Interviewer: What part of the target does the binder cover?

Designer: A mostly helical face of a tetratricopeptide repeat protein from an unclassified Nostoc. It has a stretch of nonpolar side chains, bordered by polar and charged groups on the helices and their connecting loops. Every structure and outcome we discuss is a computational prediction, with no assay behind it.

Interviewer: The target sequence is MNCLGIIYADKGDVDEAIALFNQSLEITERIGDVQTKAATLYQLGRIYANKGEVDRAIALYNKSLEIEERIGNVQGKAATLHQLGILYANKGEVD

The starting design, a 78-residue minibinder, is SPSNLSPEERADTLELLRLAVKAFYIIEKRDPEFFARLADPDDAYEAYAHVEDLKSKVSPEAVRALFEELERELAAAQ

How do they fit together?

Designer: The binder's first helix lies along target residues including Ala17, Leu20, Phe21 and Ile27. Its second helix meets the target's Arg46 and Asn50, the following loop reaches Tyr42 and Gln75, and its third helix sits by Gln35 and Ala39.

Interviewer: The first trial mutates the binder's Asp12→Glu. What happens?

Designer: It ranks worse than the starting design. Either acid, on the first helix, touches the target's Ile27 and Ile31 and forms a salt bridge with its Arg30. Farther off, binder Asp42 loses touch with target Ala79. The local contacts don't explain the drop, though the longer side chain may cost more to hold still.

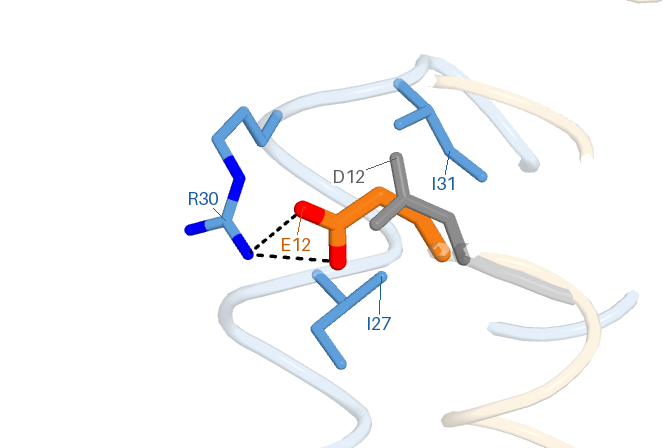
Asp12→Glu beside target Ile27, Arg30 and Ile31, with the old side chain in gray, the new one in orange and the target's residues in blue. The close-ups each come from a single predicted structure, whose polar contacts are dashed; a bond that most other predictions lack is treated as absent in the text.

Interviewer: What about the binder's own Arg30→Leu, at the end of that helix?

Designer: That is a far poorer predicted binder. Arginine hydrogen-bonds to the backbone of target Lys11 and rests against that residue and Gly12. Leucine touches target Asp13 and Val14 instead. It cannot donate a side-chain hydrogen bond, and probably suits this polar, acidic loop badly.

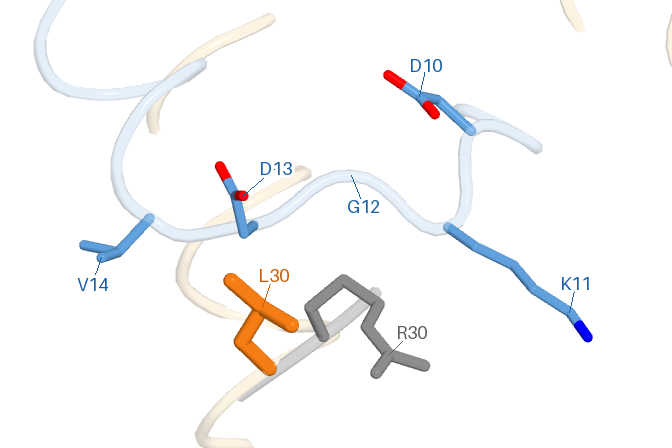
Arg30→Leu with the target's stretch from Asp10 to Val14.

Interviewer: And Glu73→Asn, in the binder's fourth helix?

Designer: It is predicted to impair binding greatly. Neither residue keeps a consistent contact with the target, so the cause is unclear. Elsewhere, the binder gains contacts with target Leu4 and Ile7 and loses its hydrogen bond to Gln35. Asparagine is a weak helix former, so an effect on the fold is possible.

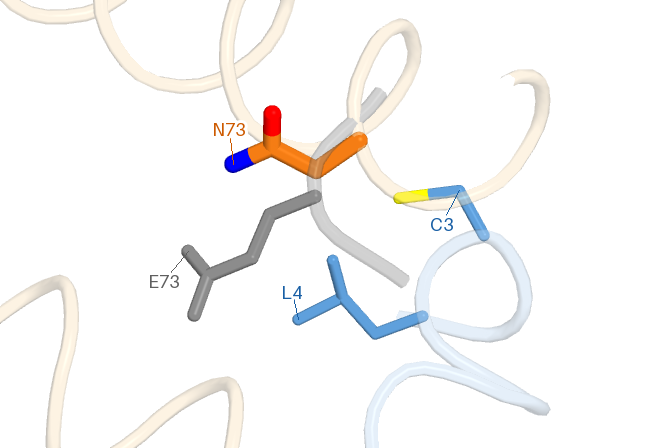
Glu73→Asn with target Cys3 and Leu4.

Interviewer: Back in the first helix, how does Leu19→Ile fare?

Designer: It is inferior by the score. Both isomers lie against the target's Leu20, Gln23 and Ser24, but the binder's loop loses interactions, including the salt bridge from Asp43 to target Arg46. Isoleucine branches next to the backbone, which may alter how the helix sits.

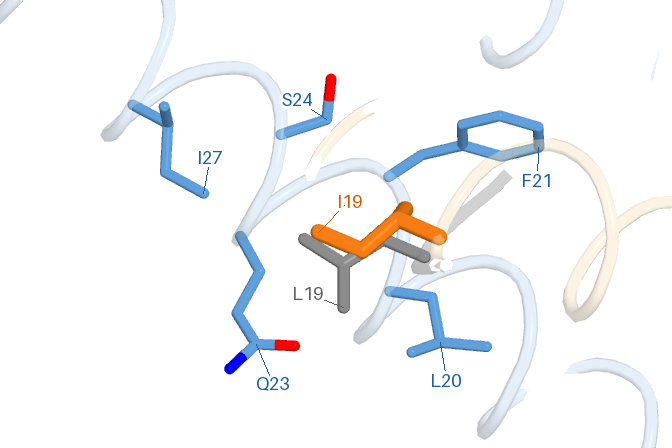
Leu19→Ile among target Leu20, Phe21, Gln23, Ser24 and Ile27.

Interviewer: What does Lys22→Val do, a turn further along?

Designer: The design ranks far worse. Lysine lies against target Leu20, presumably using its hydrocarbon stem. With valine, the binder cannot be placed reliably, so there are no new contacts to interpret. A shorter reach or weaker helix preference could contribute, but that is conjecture.

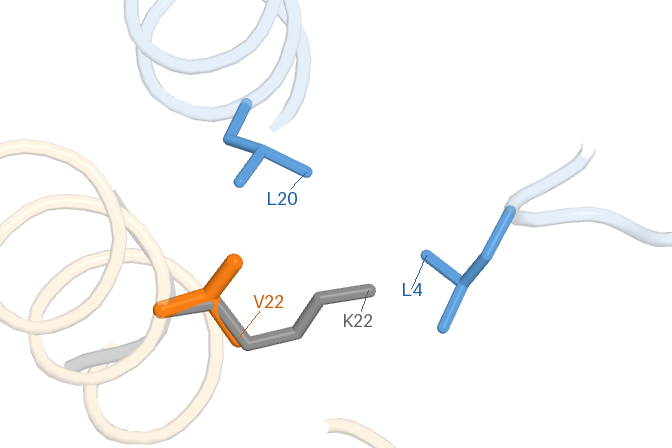
Lys22→Val, with the variant laid onto the earlier design's pose, near target Leu4 and Leu20.

Interviewer: In the binder's third helix, what comes of Asp53→Arg?

Designer: It gives a better predicted binder, and this becomes the best design so far. Aspartate hydrogen-bonds to target Gln35, whereas arginine lies along Gln35 and Thr36 and hydrogen-bonds to the latter. The mutation also removes a negative charge near the target's Asp33. Either the new fit or the change in charge could help.

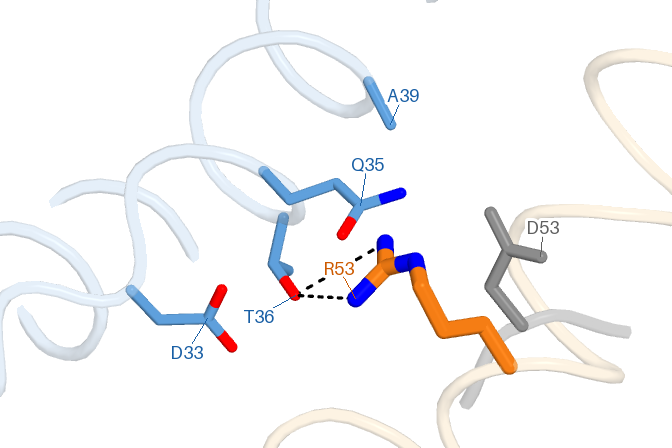
Asp53→Arg with target Asp33, Gln35, Thr36 and Ala39.

Interviewer: With Arg53 carried forward, what about the binder's Phe24→Ile?

Designer: By the score, it is far inferior. The phenylalanine reaches from the first helix to the target's Phe21 and Gln43, while isoleucine keeps hold of neither. Binder Asp43 also loses its links to target Tyr42 and Arg46. Being nonpolar seems insufficient here without the ring's length and flat surface.

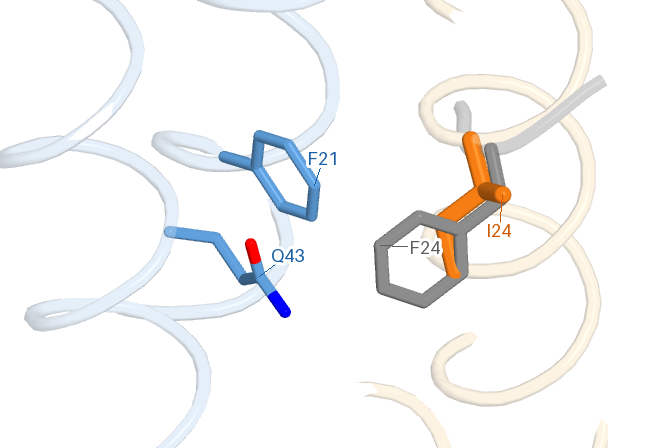
Phe24→Ile with target Phe21 and Gln43.

Interviewer: How does Arg37→Asn, in the binder's second helix, compare?

Designer: It ranks about level, so Arg37 stays. Arginine touches and hydrogen-bonds to target Asn50, and the shorter asparagine has no lasting partner on the target. Binder Asp43 regains a hydrogen bond to target Gln83. Arginine's contact appears dispensable, or easily offset.

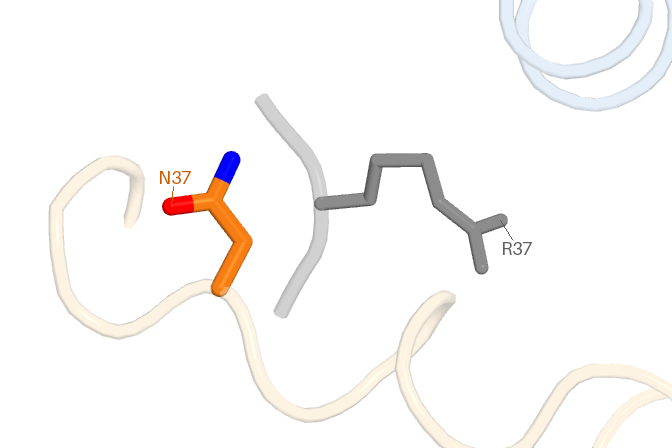
Arg37→Asn, with the old binder laid onto the new pose and no target residue close enough to draw.

Interviewer: And Asp42→Asn, in the loop after that helix?

Designer: Predicted binding is essentially unchanged, and the mutation is not kept. Aspartate only grazes the target's Gln75 and Ala79, and asparagine makes no regular contact. With so little interaction, the charge seems to matter little.

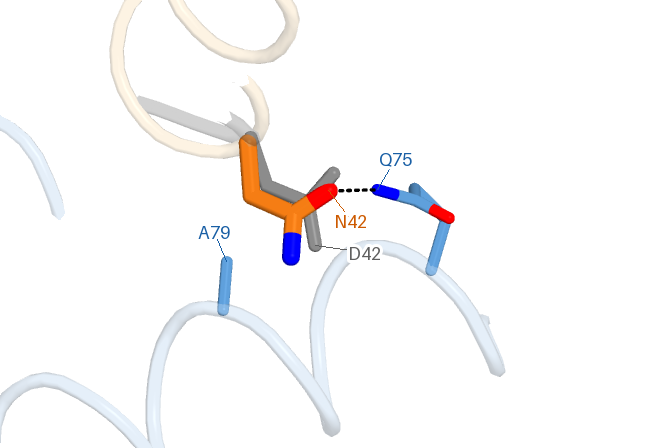
Asp42→Asn near target Gln75 and Ala79.

Interviewer: What is the result of Leu16→Phe in the first helix?

Designer: A much poorer predicted binder. Both side chains sit among the target's Ser24, Ile27, Thr28 and Thr36. Farther away, binder Asp43 loses its salt bridge to target Arg46, and binder Tyr45 leaves target Gln75. My inference is that the ring is too bulky for this site and strains the fit elsewhere.

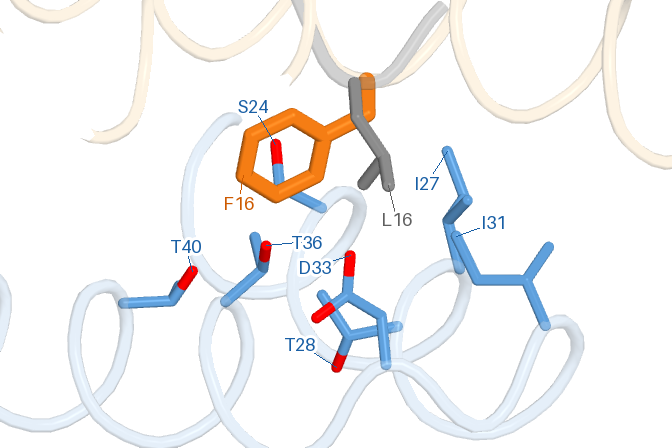
Leu16→Phe surrounded by target Ser24, Ile27, Thr28, Ile31, Asp33, Thr36 and Thr40.

Interviewer: What happens with Asp43→Asn in the binder's loop?

Designer: It ties, roughly, with the best design so far, which keeps Asp43. Aspartate hydrogen-bonds to target Tyr42 and forms a salt bridge with Arg46. Asparagine gives up the charge but hydrogen-bonds to Tyr42, Arg46 and Gln83. Those neutral bonds apparently substitute for the ion pair.

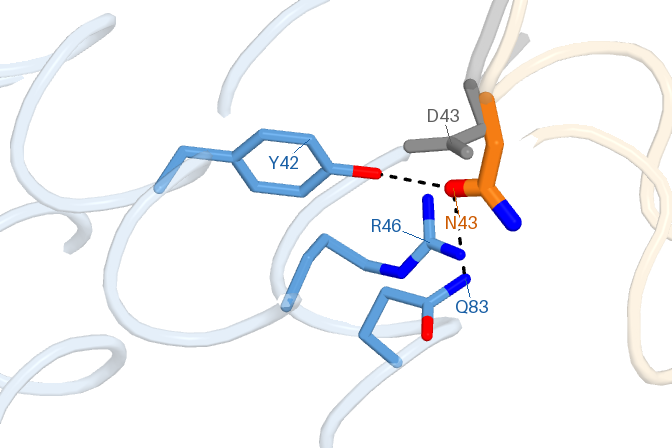
Asp43→Asn with target Tyr42, Arg46 and Gln83.

Interviewer: How about Phe34→Leu in the second helix?

Designer: That is predicted to improve binding, and it joins Arg53 in the best design so far. Phenylalanine touches the target's Arg46, Ile47 and Asn50, with a backbone hydrogen bond to Arg46. Leucine keeps only the Asn50 contact. Elsewhere, binder Ile26 gains target Ala17 and binder Ala44 gains target Gln75, while binder Lys22 leaves target Leu20. The smaller residue may let the binder settle differently, but the contacts offer no clear explanation.

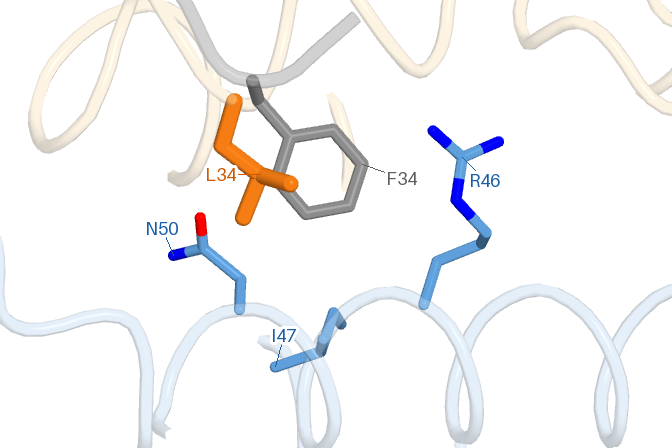
Phe34→Leu beside target Arg46, Ile47 and Asn50.

Interviewer: On that background, what does Glu69→Asp do in the fourth helix?

Designer: The score hardly separates the two, so Glu69 remains. Neither acid engages the target, and the charge is conserved. Binder Arg53 loses its hydrogen bond to target Thr36 and binder Lys22 returns to target Leu20, with no evident net effect.

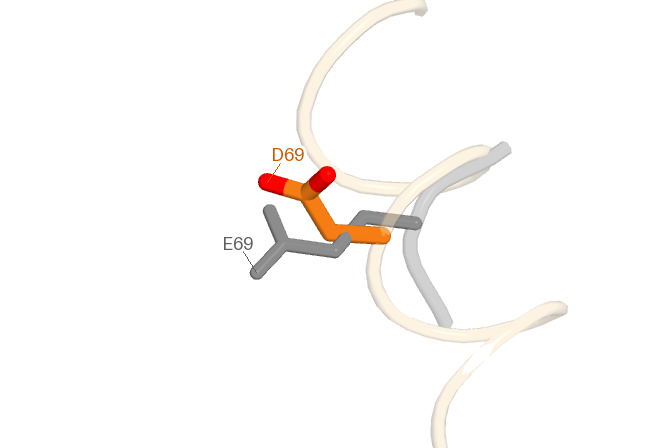
Glu69→Asp, with no target residue near enough to be shown.

Interviewer: And Asp31→Leu, between the binder's first and second helices?

Designer: Binding is predicted to be severely impaired. Aspartate hydrogen-bonds to target Asn50, which a leucine side chain cannot do, and the variant has no trustworthy placement on the target. Aspartate often stabilizes the start of a helix too, so the loss could involve the binder's shape as well as that bond.

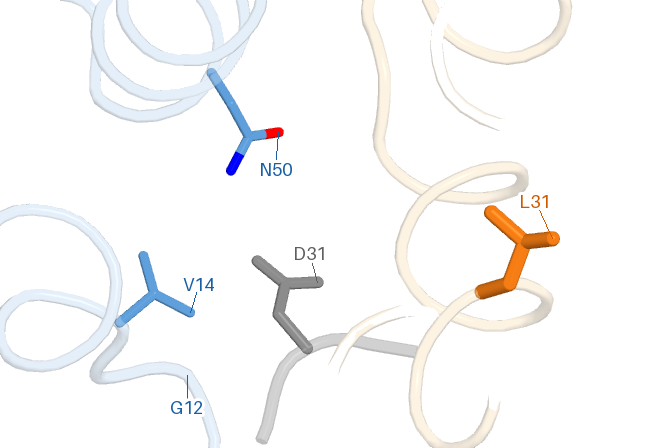
Asp31→Leu, with the variant overlaid on the earlier design's pose, near target Gly12, Val14 and Asn50.

Interviewer: Returning to binder position 53, what about Arg53→Ile?

Designer: It ranks about the same, and Arg53 is retained. Isoleucine only brushes target Gln35 and lacks arginine's hydrogen bond to Thr36. Meanwhile, binder Tyr45 and His50 gain hydrogen bonds to target Asn73 and Gln43, respectively. Since a neutral residue does as well, the earlier gain may owe more to removing aspartate than to adding arginine.

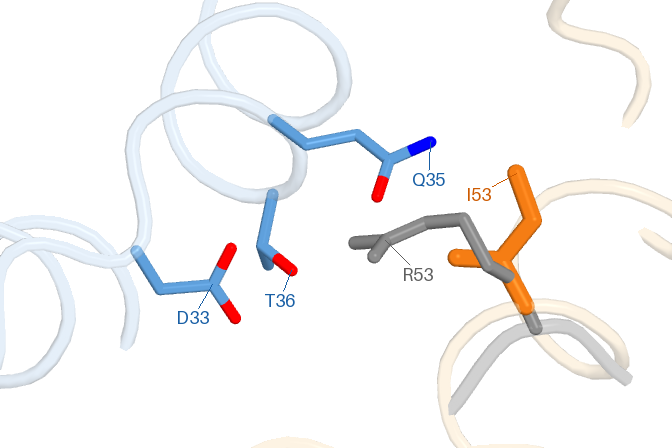
Arg53→Ile with target Asp33, Gln35 and Thr36.

Interviewer: What does a charge reversal, the binder's Arg37→Glu, produce?

Designer: An equally good predicted binder, more or less, and it is not carried forward. Arginine hydrogen-bonds to target Asn50 but now sits near the similarly charged target Arg46. Glutamate trades that arrangement for a salt bridge with Arg46. Given the asparagine result too, this position seems fairly indifferent to charge.

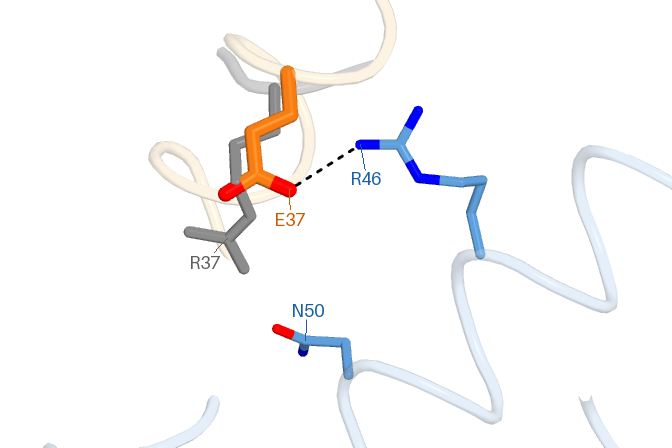
Arg37→Glu with target Arg46 and Asn50.

Interviewer: Next door in the second helix, how does Leu38→Ser do?

Designer: It is greatly inferior by the score. Leucine rests against target Arg46, which serine scarcely reaches. The binder shifts position, and its Ile27 and Leu34 lose contact with target Val14 and Asn50, respectively. Leucine's nonpolar bulk probably supports both the interface and the binder's own helices.

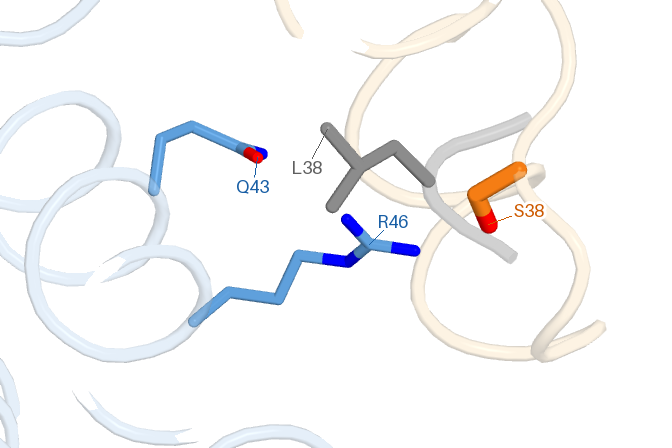
Leu38→Ser near target Gln43 and Arg46.

Interviewer: And Phe24→Thr in the first helix?

Designer: This ranks worse. Like isoleucine, threonine fails to maintain the ring's contacts with target Phe21 and Gln43, and binder Asp43 again loses its salt bridge to target Arg46. Both replacements are shorter and branched near the backbone, suggesting that size and shape matter here.

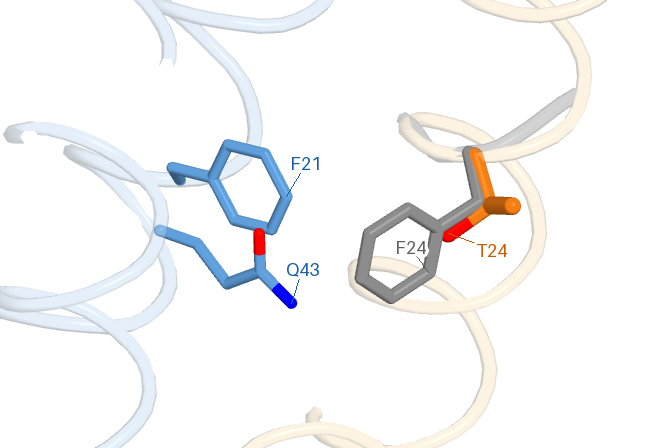
Phe24→Thr with target Phe21 and Gln43.

Interviewer: What about Ala20→Val in the same helix?

Designer: There is no real change in predicted binding, so Ala20 stays. Valine makes fuller contact with target Phe21, which alanine just skims. However, binder Leu16 loses target Ile27, and binder Leu19 loses target Leu20 and Ser24. The gains and losses may simply cancel.

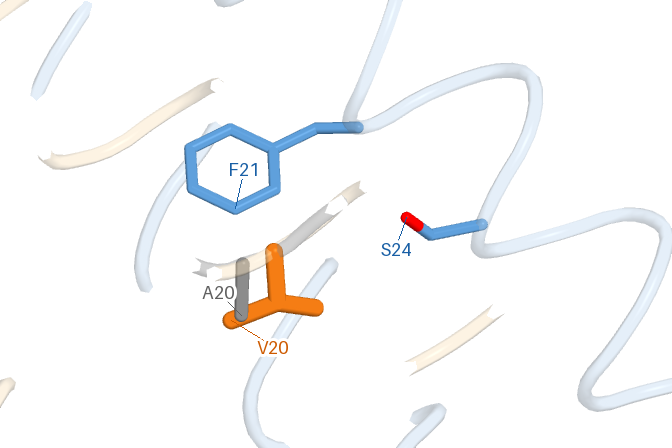
Ala20→Val beside target Phe21 and Ser24.

Interviewer: Which design is best overall?

Designer: The one carrying Asp53→Arg and Phe34→Leu. It ranks far better than the start, and its interface is predicted with confidence.

Its sequence is SPSNLSPEERADTLELLRLAVKAFYIIEKRDPELFARLADPDDAYEAYAHVERLKSKVSPEAVRALFEELERELAAAQ

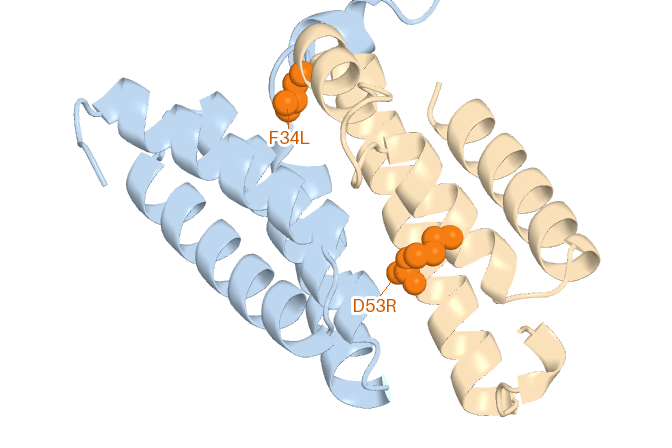
The whole final complex, with the target in pale blue, the binder in pale orange and the side chains that differ from the start as orange spheres.

Interviewer: So what does this target want from a binder?

Designer: The predictions favor a closely fitted first helix, with binder Leu16 and Leu19 along the target's Leu20 to Thr28 stretch and an aromatic Phe24 reaching target Phe21 and Gln43. Binder Ala23, Ile26 and Ile27 around target Ala17, and Tyr45 against target Tyr42 and Glu68, also contribute contacts, though no trial tests them.

Among the binder's polar residues, the predictions favor Asp12 by the target's Arg30, Asp31 bonded to its Asn50, and Arg30, which in the final model pairs with target Asp10 and Glu16. Binder position 43 accepts aspartate or asparagine. In the second helix, leucine is favored over phenylalanine at 34 and over serine at 38. Position 53 does better without its aspartate, with arginine and isoleucine about equal, while 20, 37, 42 and 69 tolerate the substitutions tried.

The predictions argue against a bulky ring at binder position 16, side chains branched near the backbone at 19, 22 or 24, and leucine in place of the polar residues at 30 and 31. They also favor keeping Glu73, so a residue with no apparent target contact is not automatically safe to change.